Residue replacements in a minibinder against a FecR domain protein

The target is a FecR protein domain-containing protein from Alphaproteobacteria.

Target sequence: MSLISGLAALAAASTLTGQAVPMQERPETLARLMACRGVAEATARLACFDAAAGALETAERAGDVVVIDRAGVAETRRQLFGFEMPSLPRLFGPEGATEISSIDTTLQSASLVGEGRWVFRLADGSVWRQIDSERVRFQNRPGQTVEVRKASLGSFLLTVGGSRAVRVRRQ

Starting minibinder: SEAEIKRRAEEKRRRINALVRRFGRVMRERAGKKPREELIQDIKKLLREANTFLDAHPNNKTAQTVRSIARFLLFILQQ

Backbone model:
Amino acid sequence: MSLISGLAALAAASTLTGQAVPMQERPETLARLMACRGVAEATARLACFDAAAGALETAERAGDVVVIDRAGVAETRRQLFGFEMPSLPRLFGPEGATEISSIDTTLQSASLVGEGRWVFRLADGSVWRQIDSERVRFQNRPGQTVEVRKASLGSFLLTVGGSRAVRVRRQ
Amino acid sequence: SEAEIKRRAEEKRRRINALVRRFGRVMRERAGKKPREELIQDIKKLLREANTFLDAHPNNKTAQTVRSIARFLLFILQQ
Repeated sequence: MSLISGLAALAAASTLTGQAVPMQERPETLARLMACRGVAEATARLACFDAAAGALETAERAGDVVVIDRAGVAETRRQLFGFEMPSLPRLFGPEGATEISSIDTTLQSASLVGEGRWVFRLADGSVWRQIDSERVRFQNRPGQTVEVRKASLGSFLLTVGGSRAVRVRRQ
Repeated sequence: SEAEIKRRAEEKRRRINALVRRFGRVMRERAGKKPREELIQDIKKLLREANTFLDAHPNNKTAQTVRSIARFLLFILQQ
């Protein structure tokens, strides 16, 4: 019952984000593209679509219009894991409680940098620099399992191939 | 052509490093220090640079991530 009620509340949120999103206005560039459907003459309709699509692409590349779906939002929130953004808590508001606490991926490569500390390059494209002085032993080969998790005081802990955890900072 | 391939790889590395540095600067911005509109313009600049890099290197995962995050931040900020 309460999970269904919670799903109804989350479904209302999902409806707001995924289905009949009540965004009152389409961006002007999208509205122009949709209006091309009403052009009766085929050559003029094609020209209308070509121009409108170009304008939409220009706006999207400039960041004046953002096109993103629910799956893209979820993936981007995962991609934000580990970045320290002082402004971010104010941007997300109380809903920050839905943030993920860990990621699981695999090692792509690891290299030693000054003072015997590691930089880990992970298969998801993230790069993490070791910031503590712990010595870590692991098989330095692609495909090793990697977990990165939030720890106290805004720090992050990385394990690779079942190693002991090391403190890391996202690059 | 091996020398040219190596030179292109070094140029690619320099460009991605510059993109990552700009991304890092954006991510460390403090909301109280910079007006919202100025932060928006910084993120738009980051997005343009990511798009330019991806035009030449479309499969680069780091630049794809930077672009995705820039788009998402703009979505949030322009609500």

All structures and binding effects described here come from computation, not from experiment.

The first mutant puts p.Arg71Ala into the starting binder, which serves as the template until a better design takes its place. Binder Arg71, in helix 3, forms a salt bridge with target Glu60. The binder with p.Arg71Ala is a weaker predicted hit than the template. Alanine only grazes target Val66, and binder Ile69 comes off target Phe83. The missing charge pair is the likely cause.

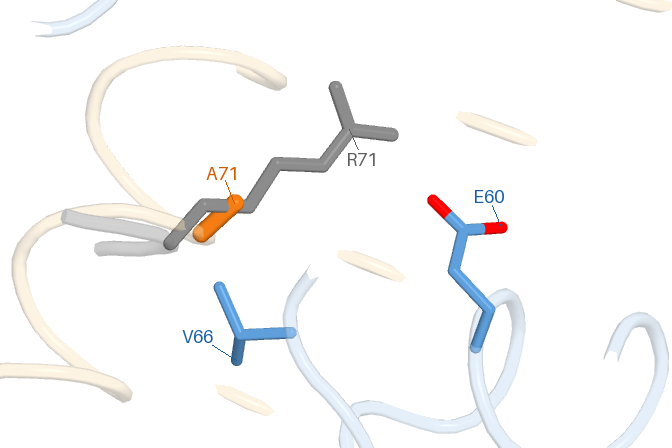
The p.Arg71Ala site with target Glu60 and Val66; close-ups show the old side chain in gray, the new one in orange and target residues in blue. Here and below, any dashes link polar atoms that lie close in one sampled model; the text counts only contacts that most of the models share.

Next, p.Arg30Lys alters a binder loop arginine that brushes target Pro86 and Ser87. Predicted binding strength for this variant seems level with the template, which stays unchanged. Lysine keeps the positive charge and a faint contact with Pro86. Binder Ile69 again leaves target Phe83, so that contact appears dispensable.

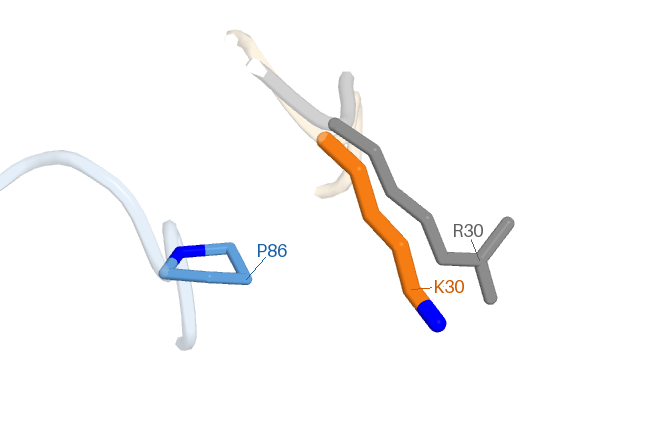
The p.Arg30Lys site with target Pro86, the old binder overlaid on the new pose.

The replacement p.Arg30Leu makes the same lightly engaged loop position hydrophobic. With it in place, the target is predicted to be engaged worse than by the template. Leucine rests against target Met85, but binder Ile69 and Leu77 part from target Phe83 and Leu91, respectively. Since lysine is tolerated, this position may prefer a long, charged side chain.

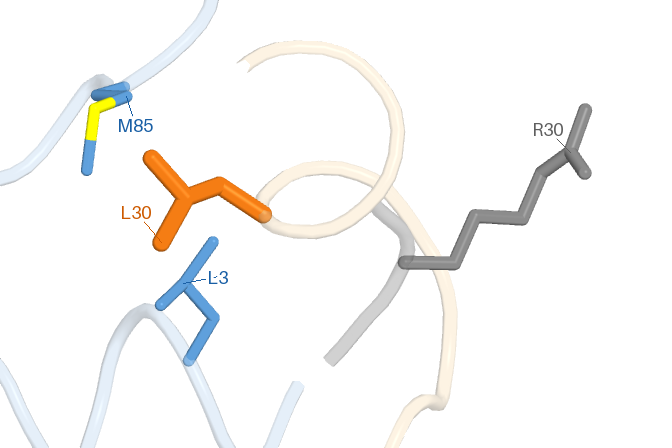
The p.Arg30Leu site with target Leu3 and Met85, the old binder overlaid on the new pose.

The p.Arg71Lys mutant returns to the arginine paired with target Glu60. Relative to the template, it seems to leave modelled complex formation unaffected, and arginine stays. Lysine preserves the salt bridge, while binder Leu77 loses target Leu91 at no evident cost. Set beside alanine, this suggests that positive charge is what matters here.

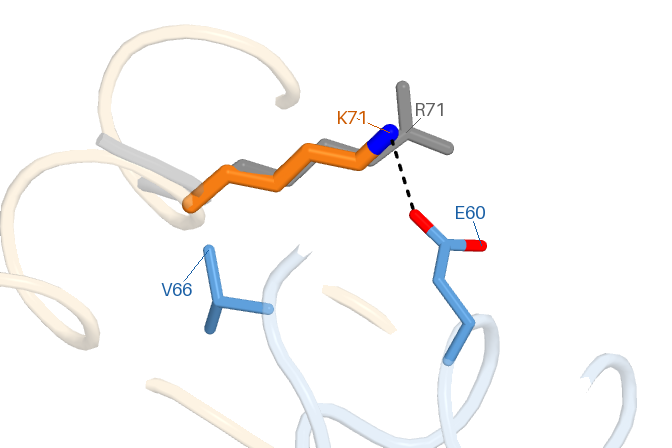
The p.Arg71Lys site with target Glu60 and Val66.

In helix 3, p.Thr65Ile replaces a threonine lying against target Gln79. This binder is a stronger predicted hit and becomes the template. Isoleucine keeps Gln79 and also reaches target Gly125, although the contacts of binder Ile69 with Gln79 and binder Leu77 with target Leu91 lapse. Branched like threonine but larger and nonpolar, it probably spans the gap between the target's helix and loop better.

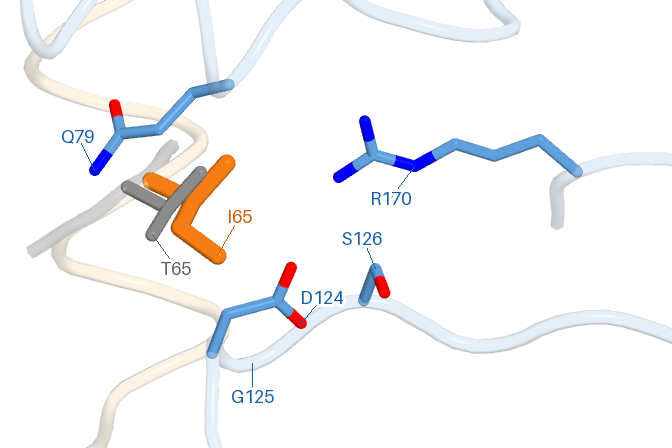
The p.Thr65Ile site with target Gln79, Asp124, Gly125, Ser126 and Arg170.

At the end of helix 1, p.Glu29Ile changes a residue whose backbone hydrogen-bonds to that of target Ser87. Computed binding strength seems level with the template, and the replacement is not kept. The bond to Ser87 survives, as is plausible for one that needs no particular binder side chain. Binder Ala31 also bonds to Ser87 and binder Leu77 regains target Leu91, without apparent benefit.

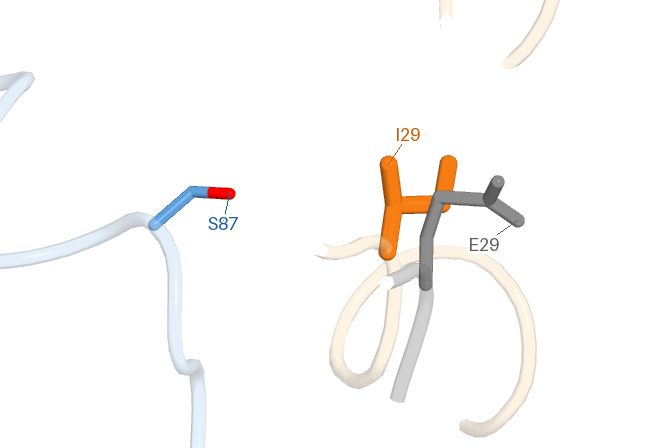
The p.Glu29Ile site with target Ser87.

The next mutant combines p.Phe75Leu and p.Gln78Met in helix 3, where the phenylalanine sits against target Val66 and the glutamine hydrogen-bonds to the backbone of target Gly63. With both in place, the target is engaged better in the prediction, and the pair joins the template. Leucine retains Val66, while methionine gives up the hydrogen bond and only skims target Gly63, Asp64 and Val66. Elsewhere, binder Val20, Thr62 and Ile69 pick up target Gln171, Gly125 and Gln79, respectively, and binder Leu73 leaves target Met85. The gain may lie in these distant adjustments, and neither replacement can be credited alone.

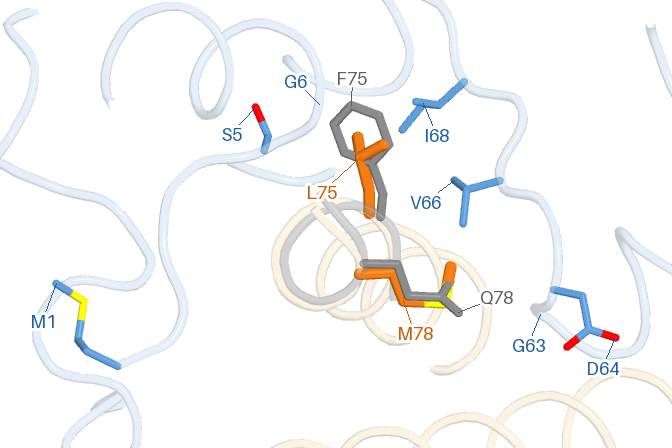
The p.Phe75Leu and p.Gln78Met sites with target residues including Gly63, Asp64, Val66 and Ile68.

In helix 1, p.Asn17Thr comes with p.Val20Ile. The asparagine is only just in reach of target Arg121, and the valine leans on target Gln171. Relative to the template, the pair seems to favor complex formation in the model, and both are carried forward. The pose shifts: binder Thr17 meets target Phe83 and Gln171, hydrogen-bonding to the latter's backbone, and binder Ile20 settles on target Leu80 and Phe83. Binder Glu10 now forms a salt bridge with target Arg121, and binder Arg13 contacts target Val127 and the Gln171 backbone. Engaging this early part of helix 1 probably outweighs the departure of binder Phe23 and Met27 from target Phe83.

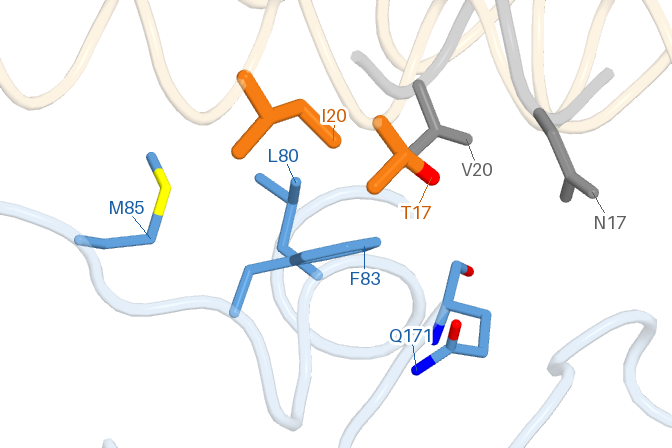
The p.Asn17Thr and p.Val20Ile sites with target Leu80, Phe83, Met85 and Gln171, the old binder overlaid on the new pose.

In helix 2, p.Lys44Glu reverses the charge of a lysine that touches target Gly63 and pairs with target Asp64. This binder is a weaker predicted hit than the template. Glutamate finds no lasting contact, and the binder docks differently. Trading attraction to Asp64 for repulsion is a likely explanation.

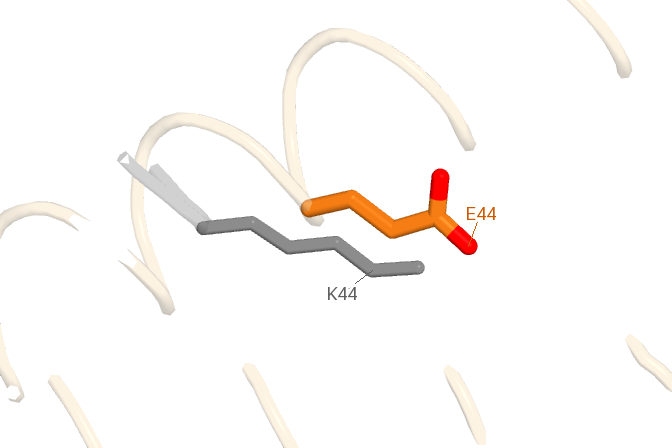
The p.Lys44Glu site, the old binder overlaid on the new pose, with no target residue near enough to draw.

Another mutant joins p.Arg71Lys to p.Leu75Ala, at the helix 3 positions facing target Glu60 and Val66, respectively. Its predicted binding strength is far lower than the template's. Both new residues keep those partners, but the pose shifts and binder Glu10 and Arg13 lose their hold on target Arg121, Val127 and the Gln171 backbone. Lysine alone is neutral on the starting binder, so suspicion falls on alanine being too small for this hydrophobic spot, though it is not tested separately.

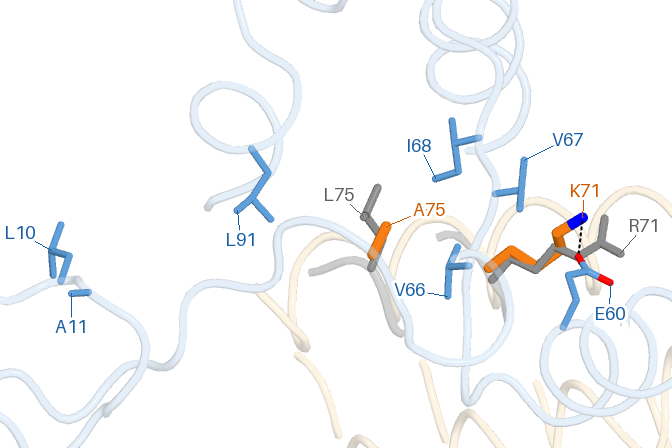
The p.Arg71Lys and p.Leu75Ala sites with target residues including Glu60, Val66, Val67, Ile68 and Leu91.

The pair p.Arg48Gly and p.Ile65Leu alters a helix 2 arginine that grazes target Arg61 and Ala62, and the isoleucine spanning target Gln79 and Gly125. With both in place, the target is expected to be engaged far worse than by the template. Glycine makes no stable contact, and leucine keeps only Gln79. The binder shifts, returning its Phe23 and Met27 to target Phe83 at the expense of its Glu10 and Arg13 contacts. Glycine may loosen the helix and leucine's different branching may fit poorly, but the effects cannot be separated.

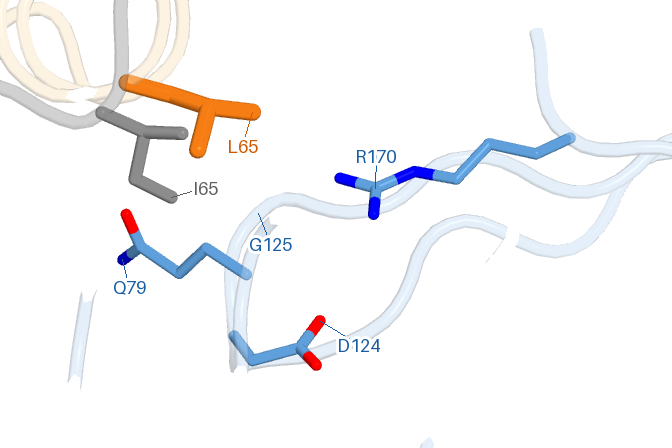
The p.Ile65Leu site with target Gln79, Asp124, Gly125 and Arg170.

Next come p.Thr52Ser, where helix 2 lightly touches target Arg61, and p.Ile69Thr, where helix 3 rests on target Leu80. Relative to the template, they are predicted to strongly disfavor complex formation. Serine has no consistent partner, and threonine still meets Leu80, but the pose moves and binder Glu10 and Arg13 again lose contacts. A smaller, polar side chain against a leucine is a plausible cause, although the serine may contribute.

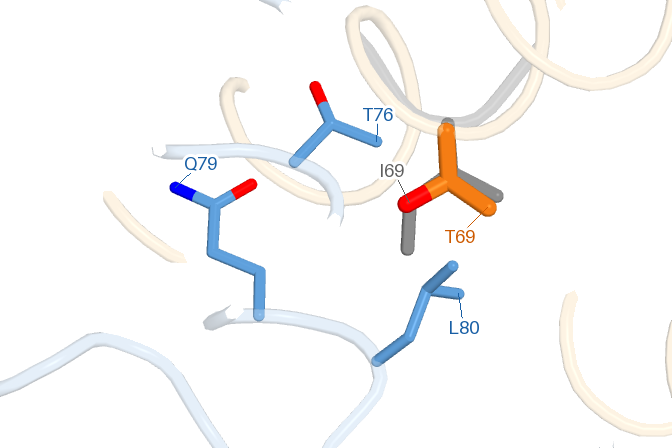
The p.Ile69Thr site with target Thr76, Gln79 and Leu80.

The replacement p.Ser68Asn lengthens a helix 3 residue that scarcely reaches target Thr76 and Gln79. This binder is a stronger predicted hit and becomes the template. Asparagine hydrogen-bonds to Gln79, and binder Arg48 closes onto target Ala62. The longer amide probably reaches a polar partner that serine is too short to use.

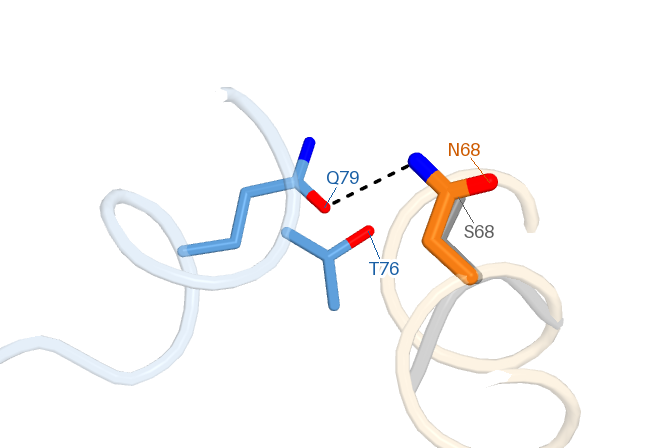
The p.Ser68Asn site with target Thr76 and Gln79.

With p.Ile20Val, the helix 1 residue lying on target Phe83 reverts to its starting identity. Modelled binding strength seems lower than for the template. Valine has no steady partner, the pose shifts to put binder Phe23 and Met27 on Phe83, and the bridge from binder Glu10 to target Arg121 breaks. Isoleucine's extra carbon thus appears to help hold helix 1 in position.

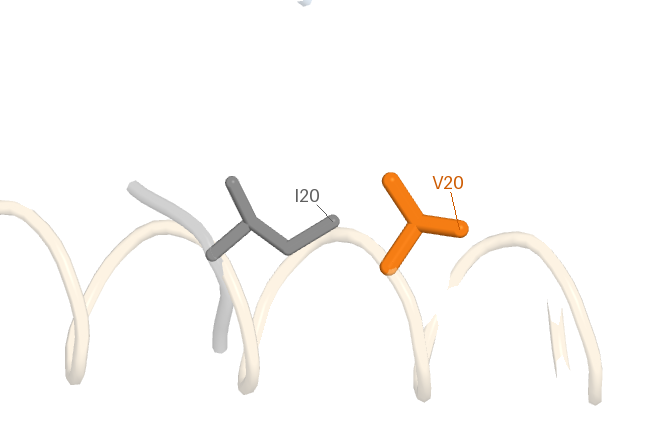
The p.Ile20Val site, the old binder overlaid on the new pose, with no target residue near enough to draw.

Another reversion, p.Ile65Thr, removes the isoleucine between target Gln79 and Gly125. With threonine in place, predicted engagement of the target is worse than with the template. Threonine gains a hydrogen bond to Gln79 but loses Gly125, and in the shifted pose binder Glu10 and Arg13 leave target Arg121 and Val127. Nonpolar reach seems worth more here than the hydrogen bond.

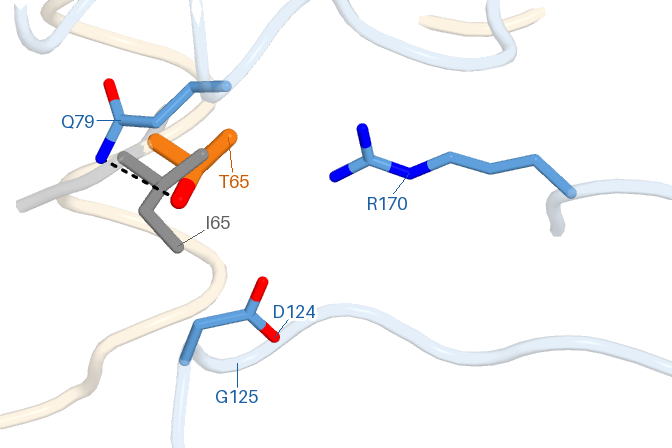
The p.Ile65Thr site with target Gln79, Asp124, Gly125 and Arg170.

The pair p.Asp55Phe and p.Leu73Glu changes a helix 2 aspartate salt-bridged to target Arg61 and a helix 3 leucine in marginal contact with target Met85. Relative to the template, it seems to strongly disfavor complex formation in the model. Phenylalanine finds no stable partner, glutamate hydrogen-bonds to target Ser87, and the binder adopts a different pose. The lost bridge, the charge at a formerly hydrophobic position, or both could be responsible.

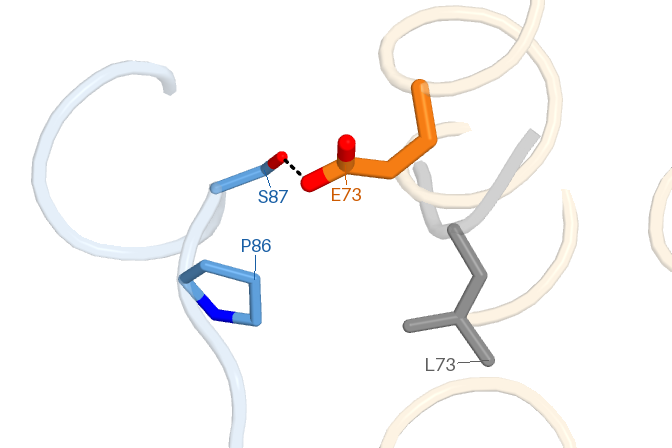
The p.Leu73Glu site with target Pro86 and Ser87, the old binder overlaid on the new pose.

In helix 3, p.Lys61Met and p.Ile65Glu replace the lysine lying against target Asp124 and the isoleucine touching target Gln79 and Gly125. This binder is a weaker predicted hit than the template. Methionine makes no lasting contact, and glutamate keeps Gln79 but not Gly125. Removing a positive charge and adding a negative one near Asp124 is probably unfavorable, though each replacement's share is unknown.

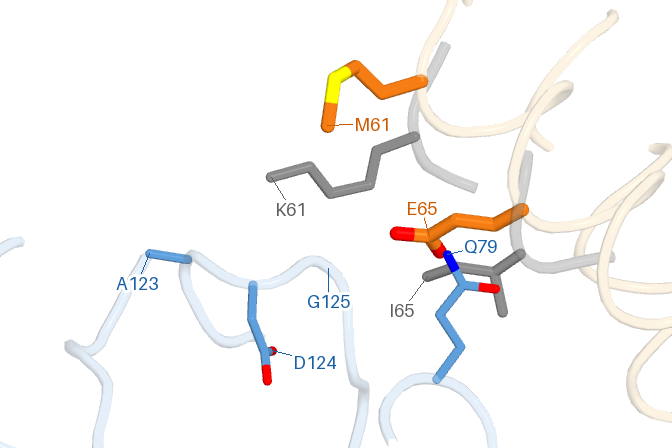
The p.Lys61Met and p.Ile65Glu sites with target Gln79, Ala123, Asp124 and Gly125.

In helix 2, p.Arg48Val shortens the arginine resting on target Ala62. Predicted binding strength seems lower than for the template. Valine still touches Ala62, yet the pose shifts and binder Glu10 and Arg13 come away from target Arg121 and Val127. The local contacts do not explain this result.

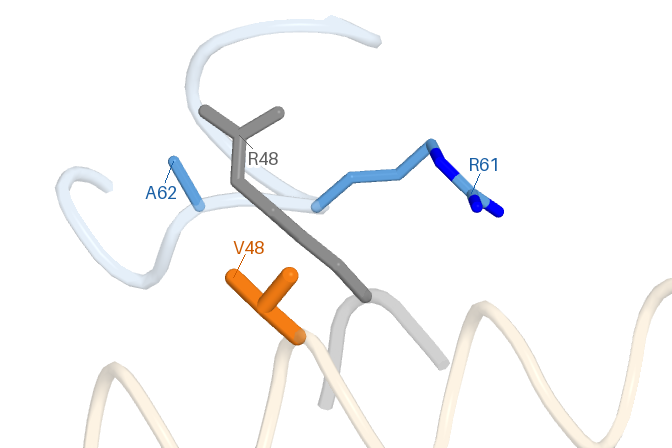
The p.Arg48Val site with target Arg61 and Ala62.

The best design carries p.Asn17Thr, p.Val20Ile, p.Thr65Ile, p.Ser68Asn, p.Phe75Leu and p.Gln78Met. It is predicted to bind far better than the starting binder, and its interface is modelled with confidence.

Final sequence: SEAEIKRRAEEKRRRITALIRRFGRVMRERAGKKPREELIQDIKKLLREANTFLDAHPNNKTAQIVRNIARFLLLILMQ

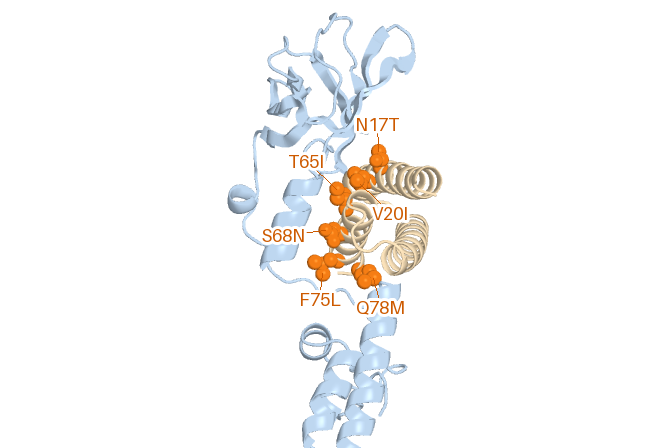
The final complex, with the target in pale blue, the binder in pale orange and side chains that differ from the start as orange spheres.

Against this target, the predictions favor closely fitting nonpolar side chains: isoleucine at binder position 20 against target Phe83, and at 65 between target Gln79 and Gly125. Binder Ile69, Phe72, Leu75 and Ile76 extend the hydrophobic face over target Val66, Leu80, Leu88 and Phe92, though none is tested alone. Asparagine is favored at binder position 68, where it bonds to target Gln79. The preferred pose also brings binder Glu10, Arg13 and Thr17 onto the target surface around Arg121, Val127 and Gln171.

Around this core, the predictions favor complementary charges: positive at binder 71 for target Glu60 and at binder 44 for target Asp64, and, less certainly, negative at binder 55 for target Arg61. Long basic residues also seem preferable at binder positions 30, 48 and perhaps 61. The changes to avoid are removing or reversing these charges and making the fitted isoleucines smaller or polar, even when the replacement gains a contact of its own.